# Design review: a minibinder for a bacterial CSD domain-containing protein

The target was a bacterial CSD domain-containing protein.

Target sequence: MQRQKGVVSYFNERKGFGFLRDQEGRDVFVHFAEIQREGFQTLAPGEDVLFDYAEEGQGLRAVNVEVPQARPSLRRP

Starting binder sequence: NEREEIKKEIEEILEEMSKFRKELLRQARKIRKEIKKLKKKKPLDKKEVQRIFREKINRFVDENPGFTELFRRANELVAKLQ

Computed backbone of the complex, before any changes:
């Protein structure tokens, strides 16, 4: 129930992946498919996000990534 | 149905990317240590840190073209969700 807080440290729109920094200062991988945002599934460095850690053994990966305050657009096509 | 199938394919590709993802995370930690050393020698603001990190990560990805193909396939599948 308690989501993890992080800040976007890197995101490559053309390749569709990036990194978050968690509150422990670790890099956490994020693929754009995990971004819960309508329209463009991108992130900008500096954005605050909420996420869950994936269960992957080695390496940190984010799932269910939300941008709770910063929406790029509310208009629907 | 259709969206669930696409999400499952995306999950499969992410699992196939796991070895490249592990290498990418290892490089990220290595780069963070390098940046930490640089910050002790000269002031670096957040934008400069982001630039250095991006440049070094992009170089690693360019040196691993099979990695790029997995990302391309994932991007293709997400486009089908629109």
């Amino acid at each position: 129930m308690q989501r993890q807080k992080g800040v976007v440290s890197y995101f490559n729109e053309r390749k569709g992946f990036g990194f978050l920094r968690d509150q422990e200062g670790r890099d956490v991988f994020v693929h754009f498919a995990e971004i819960q945002r309508e329209g463009f599934q991108t992130l900008a460095p500096g954005e605050d996000v909420l996420f869950d850690y994936a269960e992957e053994g080695q390496g940190l990966r984010a799932v269910n990534v939300e941008v709770p305050q910063a929406r790029p657009s509310l208009r629907r096509p | 149905n259709e969206r669930e199938e696409i999400k499952k394919e995306i999950e499969e590709i992410l699992e196939e990317m796991s070895k490249f993802r592990k290498e990418l995370l290892r490089q990220a930690r290595k780069i963070r240590k390098e940046i930490k050393k640089l910050k002790k020698k000269k002031p670096l603001d957040k934008k400069e840190v982001q630039r250095i990190f991006r440049e070094k990560i992009n170089r690693f990805v360019d040196e691993n073209p099979g990695f790029t193909e997995l990302f391309r396939r994932a991007n293709e599948l997400v486009a089908k969700l629109q």

All structures and changes in binding described here were computed, not measured.

## Trial 1: p.Leu25Asn and p.Ala74Asn

Binder Leu25, in helix 1, rested against target Phe19 and Leu60, while Ala74, in helix 3, only grazed target His31 and Phe32. With asparagine at both positions, the variant was expected to bind about as tightly as the starting design, which was retained.

Asn25 hydrogen-bonded to the backbone of target Leu60, and binder Asn74 and Asn75 to target His31. These bonds may have offset lost packing, including that of binder Phe71 against target Lys15.

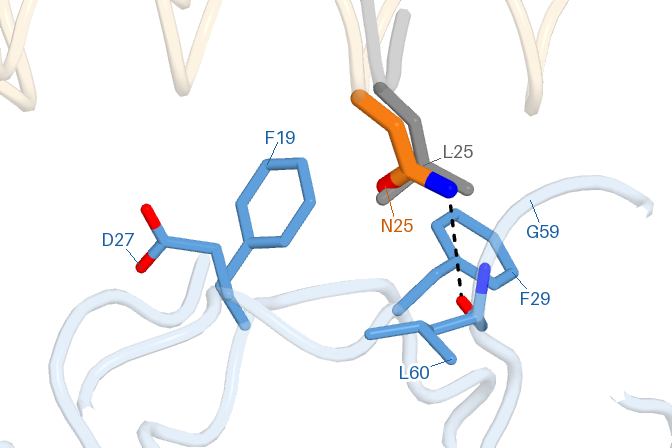
The p.Leu25Asn replacement, with the old side chain gray, the new one orange, and target residues including Phe19 and Leu60 blue. Only one of the repeated predictions is pictured each time, with dashes for its possible hydrogen bonds; the text follows the consensus of the predictions, so the two can differ.

## Trial 2: p.Leu24Asp and p.Phe53Leu

Binder Leu24, in helix 1, lay against target Phe17, Phe19 and Phe29, and Phe53, in helix 2, against target Tyr10 and Phe19. When both replacements were tried, modelled binding dropped, and neither was kept.

The variant could not be placed reliably on the target. Burying a charged aspartate among aromatic rings was a plausible cost, though it could not be separated from the effect of Leu53.

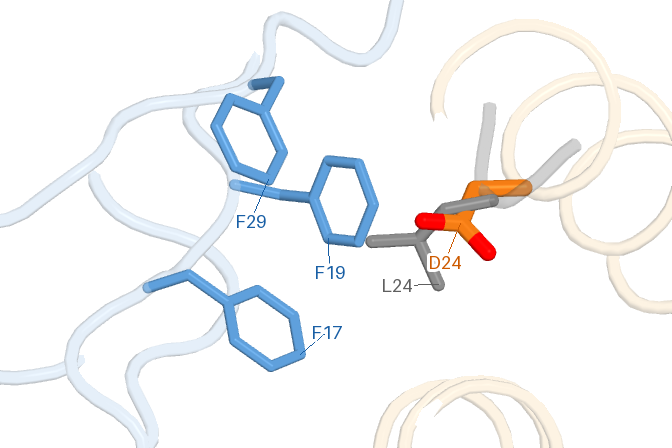
The p.Leu24Asp replacement, laid onto the earlier design's pose, with target Phe17, Phe19 and Phe29.

## Trial 3: p.Phe71Tyr

Binder Phe71, in helix 3, touched target Lys15, Phe17, Phe29 and His31. Relative to the best design so far, p.Phe71Tyr was predicted to bind worse and was set aside.

Its bound arrangement was uncertain. Tyrosine adds only a hydroxyl, so this largely aromatic site may have lacked room or a hydrogen-bonding partner for it.

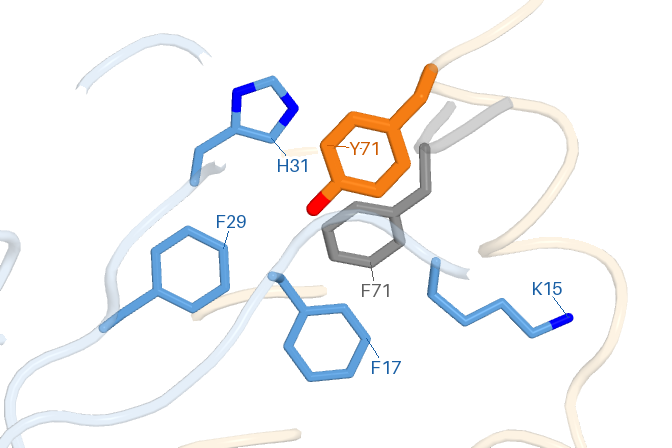
The p.Phe71Tyr replacement among target Lys15, Phe17, Phe29 and His31.

## Trial 4: p.Phe53Thr and p.Phe71Asn

Small polar residues replaced binder Phe53, which met target Tyr10 and Phe19, and binder Phe71, which met the patch around target Phe17 and Phe29. Introducing them lowered predicted affinity, and the starting design stayed.

No dependable structure emerged. Loss of hydrophobic surface was a likely cause, but neither replacement could be blamed individually.

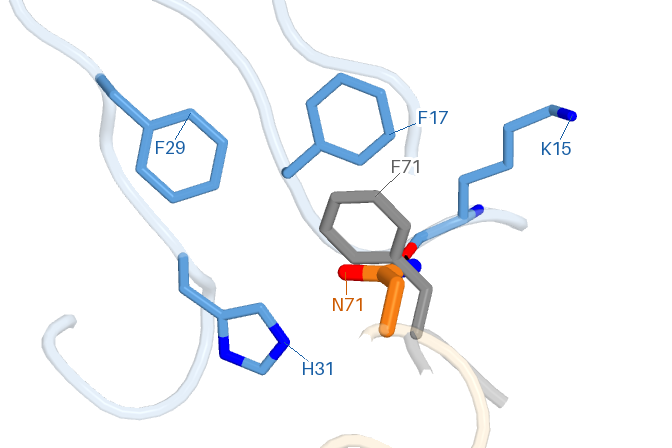
The p.Phe71Asn replacement with target Lys15, Phe17, Phe29 and His31.

## Trial 5: p.Phe53Tyr and p.Asp62Gly

In binder helix 2, Phe53 contacted target Tyr10 and Phe19, and Asp62 formed a salt bridge with target Lys15. The double variant's computed binding was weaker than that of the best design so far, and it was discarded.

Its contacts could not be assigned. Glycine cannot form the salt bridge and tends to destabilize helices, though the added hydroxyl at position 53 could also have been responsible.

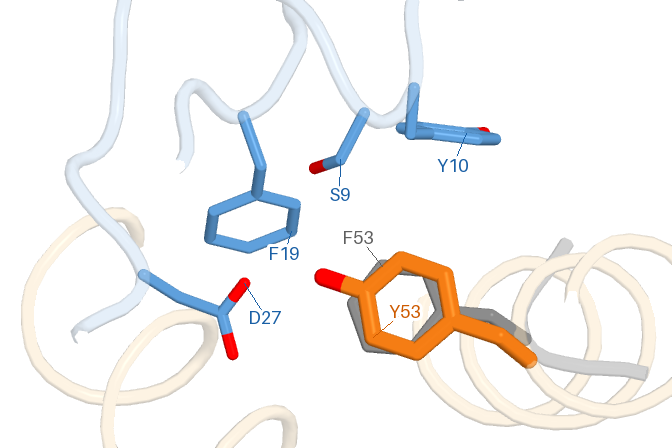
The p.Phe53Tyr replacement, overlaid on the earlier design's pose, near target Tyr10 and Phe19.

## Trial 6: p.Leu24Val and p.Ala28Met

In binder helix 1, Leu24 touched target Phe17, Phe19 and Phe29, and Ala28 touched target Phe19 and Asp27. The variant was expected to bind about as tightly as the best design so far and was not adopted.

The shorter Val24 reached only Phe19, while Met28 kept alanine's partners. Binder Arg21, Phe53 and Phe71 each lost some packing, and binder Asn75 gained a hydrogen bond to target His31. That bond and methionine's bulk may have compensated.

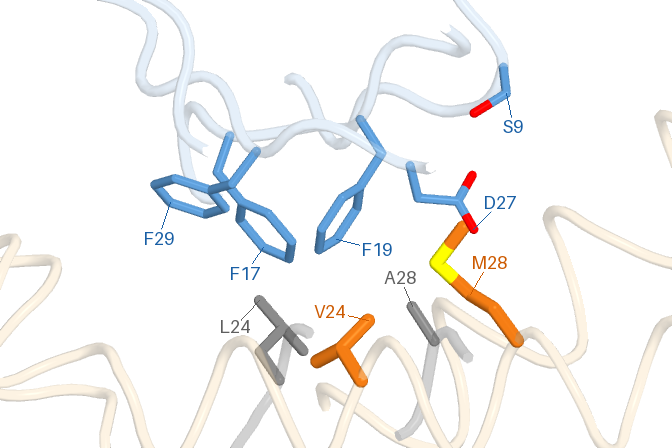
The p.Ala28Met and p.Leu24Val replacements with target Phe17, Phe19, Asp27 and Phe29.

## Trial 7: p.Arg32Asn

Binder Arg32, in helix 1, formed a salt bridge with target Asp27 and lay against the similarly charged target Arg21. With asparagine there, modelled binding fell, so arginine stayed.

No trustworthy placement was obtained. The result suggested that arginine's reach and salt bridge outweighed the nearby repulsion.

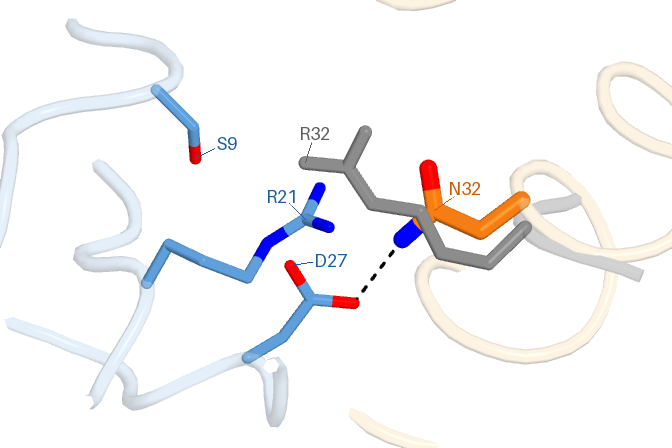
The p.Arg32Asn replacement beside target Ser9, Arg21 and Asp27.

## Trial 8: p.Leu25Gln and p.Asn58Leu

Binder Leu25 contacted target Phe19 and Leu60, while Asn58, in helix 2, hydrogen-bonded to target Tyr10 and Asn12. Relative to the best design so far, the variant was predicted to bind worse and was dropped.

Its geometry remained unresolved. Position 25 had accepted a polar residue in trial 1, so losing the Asn58 hydrogen bonds seemed the likelier cause, although this was not tested separately.

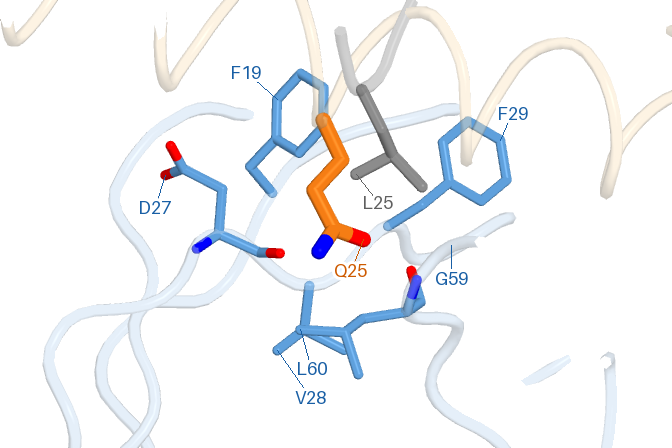
The p.Leu25Gln replacement, laid onto the earlier design's pose, near target Phe19 and Leu60.

## Trial 9: p.Leu25Tyr and p.Phe71Leu

Binder Leu25 sat against target Phe19 and Leu60, and binder Phe71 against target Lys15, Phe17, Phe29 and His31. Introducing both replacements left predicted affinity about the same, and the starting design remained.

Tyr25 contacted target Asp27, Gly59 and Leu60, hydrogen-bonding to the Leu60 backbone. Leu71 touched only target Phe17, which binder Phe67 now also reached. Binder Glu11 gained a salt bridge with target Arg61 but approached the negatively charged target Glu34. Gains and losses apparently balanced.

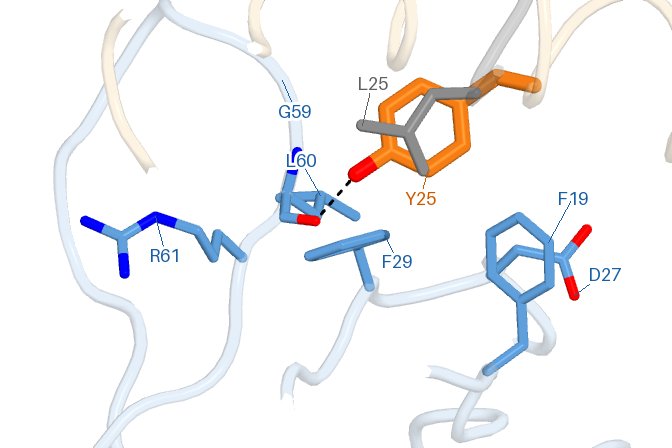
The p.Leu25Tyr replacement with target Phe19, Asp27, Gly59 and Leu60.

## Trial 10: p.Asn75Leu

Binder Asn75, in helix 3, hydrogen-bonded to the backbone of target Arg14 and leaned on target Phe32. The leucine variant's computed binding was weaker than that of the best design so far, and asparagine was kept.

The complex was too uncertain to interpret. Leucine may have given up the hydrogen bond without adding enough packing in return.

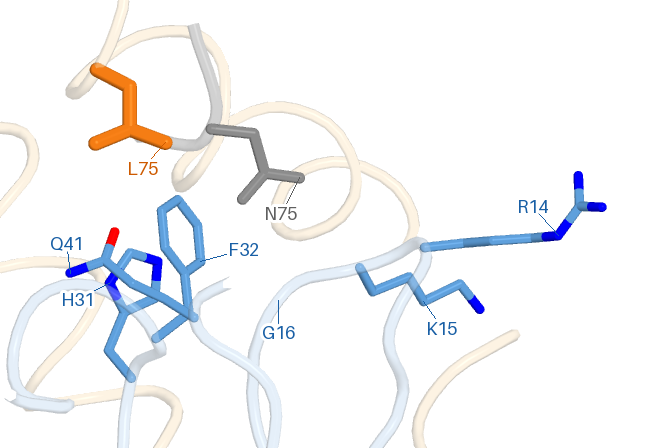
The p.Asn75Leu replacement, overlaid on the earlier design's pose, near target Arg14, His31 and Phe32.

## Trial 11: p.Leu14Ile

Binder Leu14, in helix 1, touched target His31. The isoleucine variant was expected to bind about as tightly as the best design so far and was not carried forward.

Ile14 made no consistent contact with the target, suggesting that the original contact contributed little.

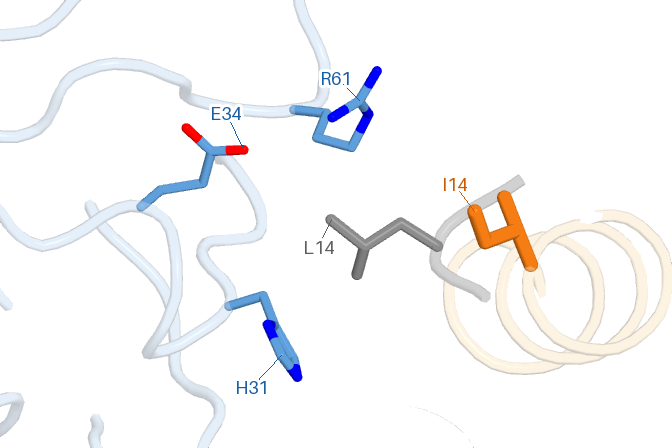
The p.Leu14Ile replacement with target His31, Glu34 and Arg61.

## Trial 12: p.Asn75Phe

An aromatic ring replaced binder Asn75, the partner of target Phe32 and the Arg14 backbone. Modelled binding held roughly steady, and the starting design was retained.

Phe75 kept the Phe32 contact without the hydrogen bond, and binder Phe71 lost touch with target Lys15. Packing between aromatic rings may have repaid the missing bond in a way that leucine could not.

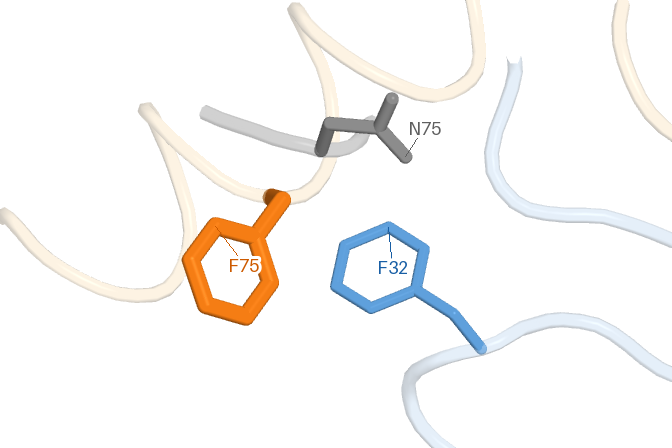
The p.Asn75Phe replacement beside target Phe32, with the old binder laid onto the new pose.

## Trial 13: p.Arg21Phe and p.Ala28Asn

Binder Arg21, in helix 1, lay against target Phe29 and, despite their like charges, Arg61. Binder Ala28 met target Phe19 and Asp27. Relative to the best design so far, the variant was predicted to bind worse and was rejected.

No reliable contacts emerged. A rigid ring may have fitted poorly in place of flexible arginine, or Asn28 may have been too polar beside Phe19.

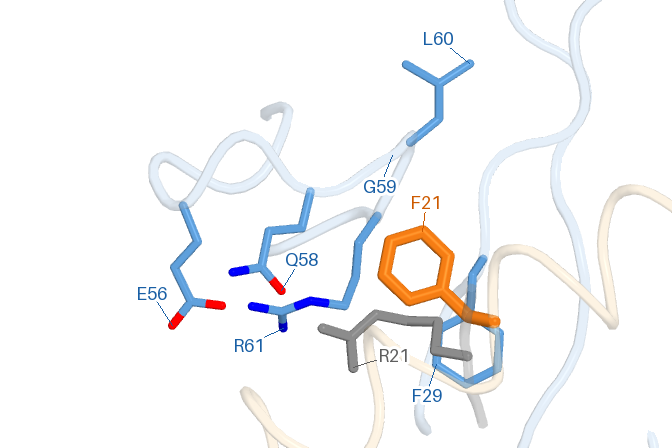
The p.Arg21Phe replacement near target Phe29, Gln58 and Arg61.

## Trial 14: p.Arg54Glu

Binder Arg54, in helix 2, rested on target Tyr10. Introducing glutamate raised predicted affinity, and this variant became the best design so far.

Glu54 still touched Tyr10. Binder Gln50 gained contact with target Pro45 and binder Asn75 hydrogen-bonded to target His31, while binder Ala28 left target Asp27. Glu54 formed no salt bridge with the target, so its own contacts did not explain the gain. Reducing the positive charge of helix 2 may have helped.

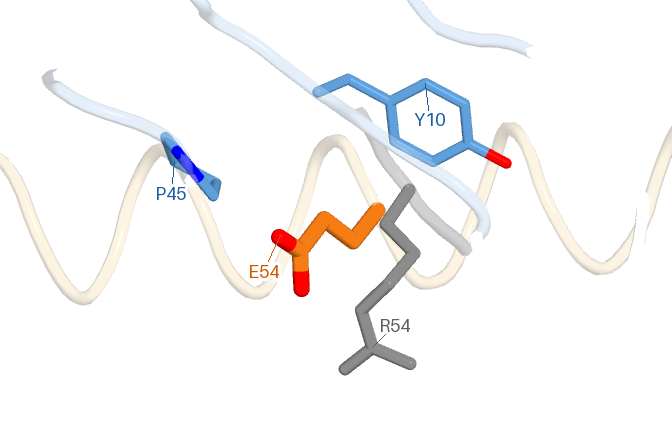
The p.Arg54Glu replacement with target Tyr10 and Pro45.

## Trial 15: p.Ile57Phe

In the design carrying Glu54, binder Ile57, in helix 2, touched target Tyr10 and Phe19. The phenylalanine variant's computed binding was on par with that design's, so isoleucine stayed.

Phe57 additionally reached target Phe17, and binder Asn58 settled against Tyr10, but binder Leu24 lost contact with Phe19. The larger ring seemed merely to redistribute packing.

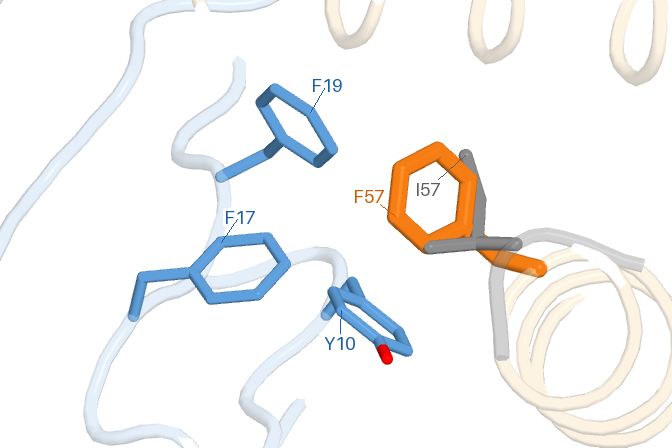
The p.Ile57Phe replacement among target Tyr10, Phe17 and Phe19.

## Trial 16: p.Gln50Met and p.Phe53Leu

In binder helix 2, Gln50 touched target Pro45, and Phe53 touched target Tyr10 and Phe19. The variant was expected to bind far more weakly than the best design so far and was discarded.

It could not be positioned with confidence. Every variant lacking Phe53 had fared worse, suggesting that this ring mattered, but each also carried another replacement.

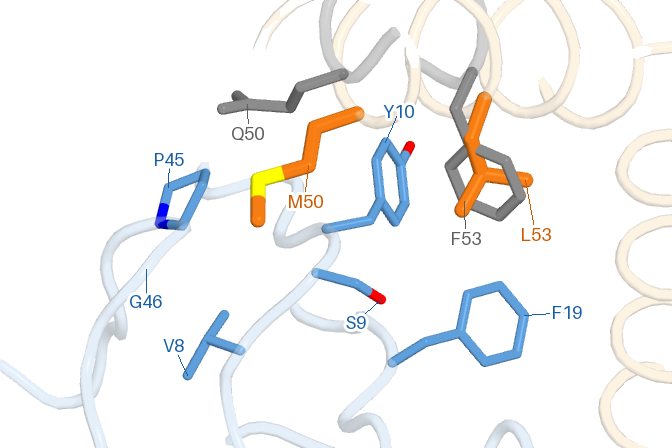
The p.Gln50Met and p.Phe53Leu replacements near target Tyr10, Phe19 and Pro45.

## Trial 17: p.Lys41Arg and p.Phe71Leu

Binder Lys41, in helix 1, had no persistent target contact, whereas binder Phe71 now touched target Phe17, Phe29 and His31. With both replaced, modelled binding rose sharply, and the variant became the best design so far.

Arg41 likewise made no lasting contact. Leu71 met target Lys15 and Phe17, binder Phe67 reached target Phe29, and binder Thr68 lost contact with Lys15. As in trial 9, binder Glu11 formed a salt bridge with target Arg61 while nearing target Glu34. The smaller leucine may have let the helices settle differently. However, it had brought no net gain alongside Tyr25, so neither replacement could take sole credit.

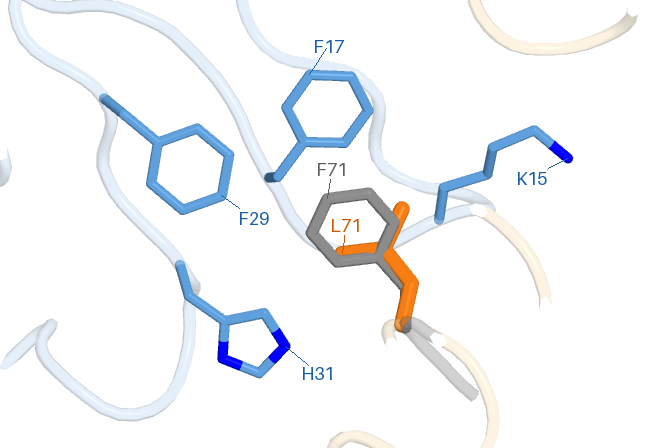
The p.Phe71Leu replacement with target Lys15, Phe17, Phe29 and His31.

## Trial 18: p.Phe20Tyr and p.Asn75Gln

Binder Phe20, in helix 1, had no regular target partner. Binder Asn75 now hydrogen-bonded to target His31 and the Lys15 backbone, and touched Phe32. Predicted binding went down with these replacements, and neither was kept.

Tyr20 gained no stable contact. Gln75 retained Phe32 but bonded to the backbone of target Arg14 instead. Binder Leu25 reached target Val28, while binder Asp62 lost its salt bridge with Lys15. The longer amide may have disturbed this polar network, although an indirect effect of Tyr20 remained possible.

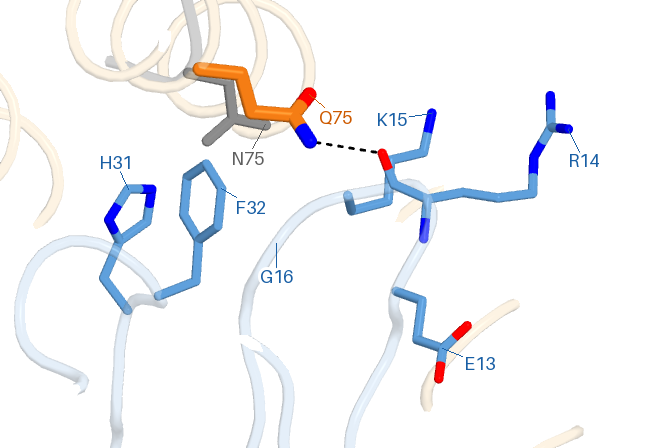
The p.Asn75Gln replacement near target Arg14, Lys15, His31 and Phe32.

## The final design and what the predictions favored

The best design overall came from trial 17 and carried p.Lys41Arg, p.Arg54Glu and p.Phe71Leu. It was predicted to bind far better than the starting design, through a confidently modelled interface.

Final binder sequence: NEREEIKKEIEEILEEMSKFRKELLRQARKIRKEIKKLKKRKPLDKKEVQRIFEEKINRFVDENPGFTELLRRANELVAKLQ

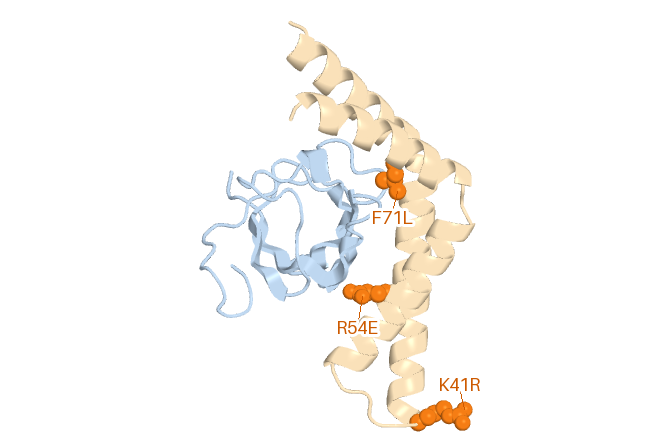
The final complex, with the target pale blue, the binder pale orange, and side chains that differ from the start as orange spheres.

The predictions favored hydrophobic cover for target Tyr10, Phe17, Phe19 and Phe29, supplied by binder Leu24, Leu25, Ala28, Phe53, Ile57, Val61, Phe67 and Leu71. Around that patch, the favored design paired binder Arg32 with target Asp27, binder Asp62 with target Lys15, and binder Glu11 and Glu15 with target Arg61. Binder Asn58 and Asn75 provided short hydrogen-bonding side chains. Glutamate was preferred to arginine at position 54, and leucine at 71 was favored together with Arg41.

Binder Ile14, Phe57 and Phe75 were tolerated without predicted benefit. Single replacements argued against Asn32, Tyr71 and Leu75. Paired replacements argued, less directly, against changing Phe53, putting a charge at position 24 or a small polar residue at 71, lengthening Asn75 to glutamine, or removing the polar side chains of binder Arg21, Asn58 and Asp62.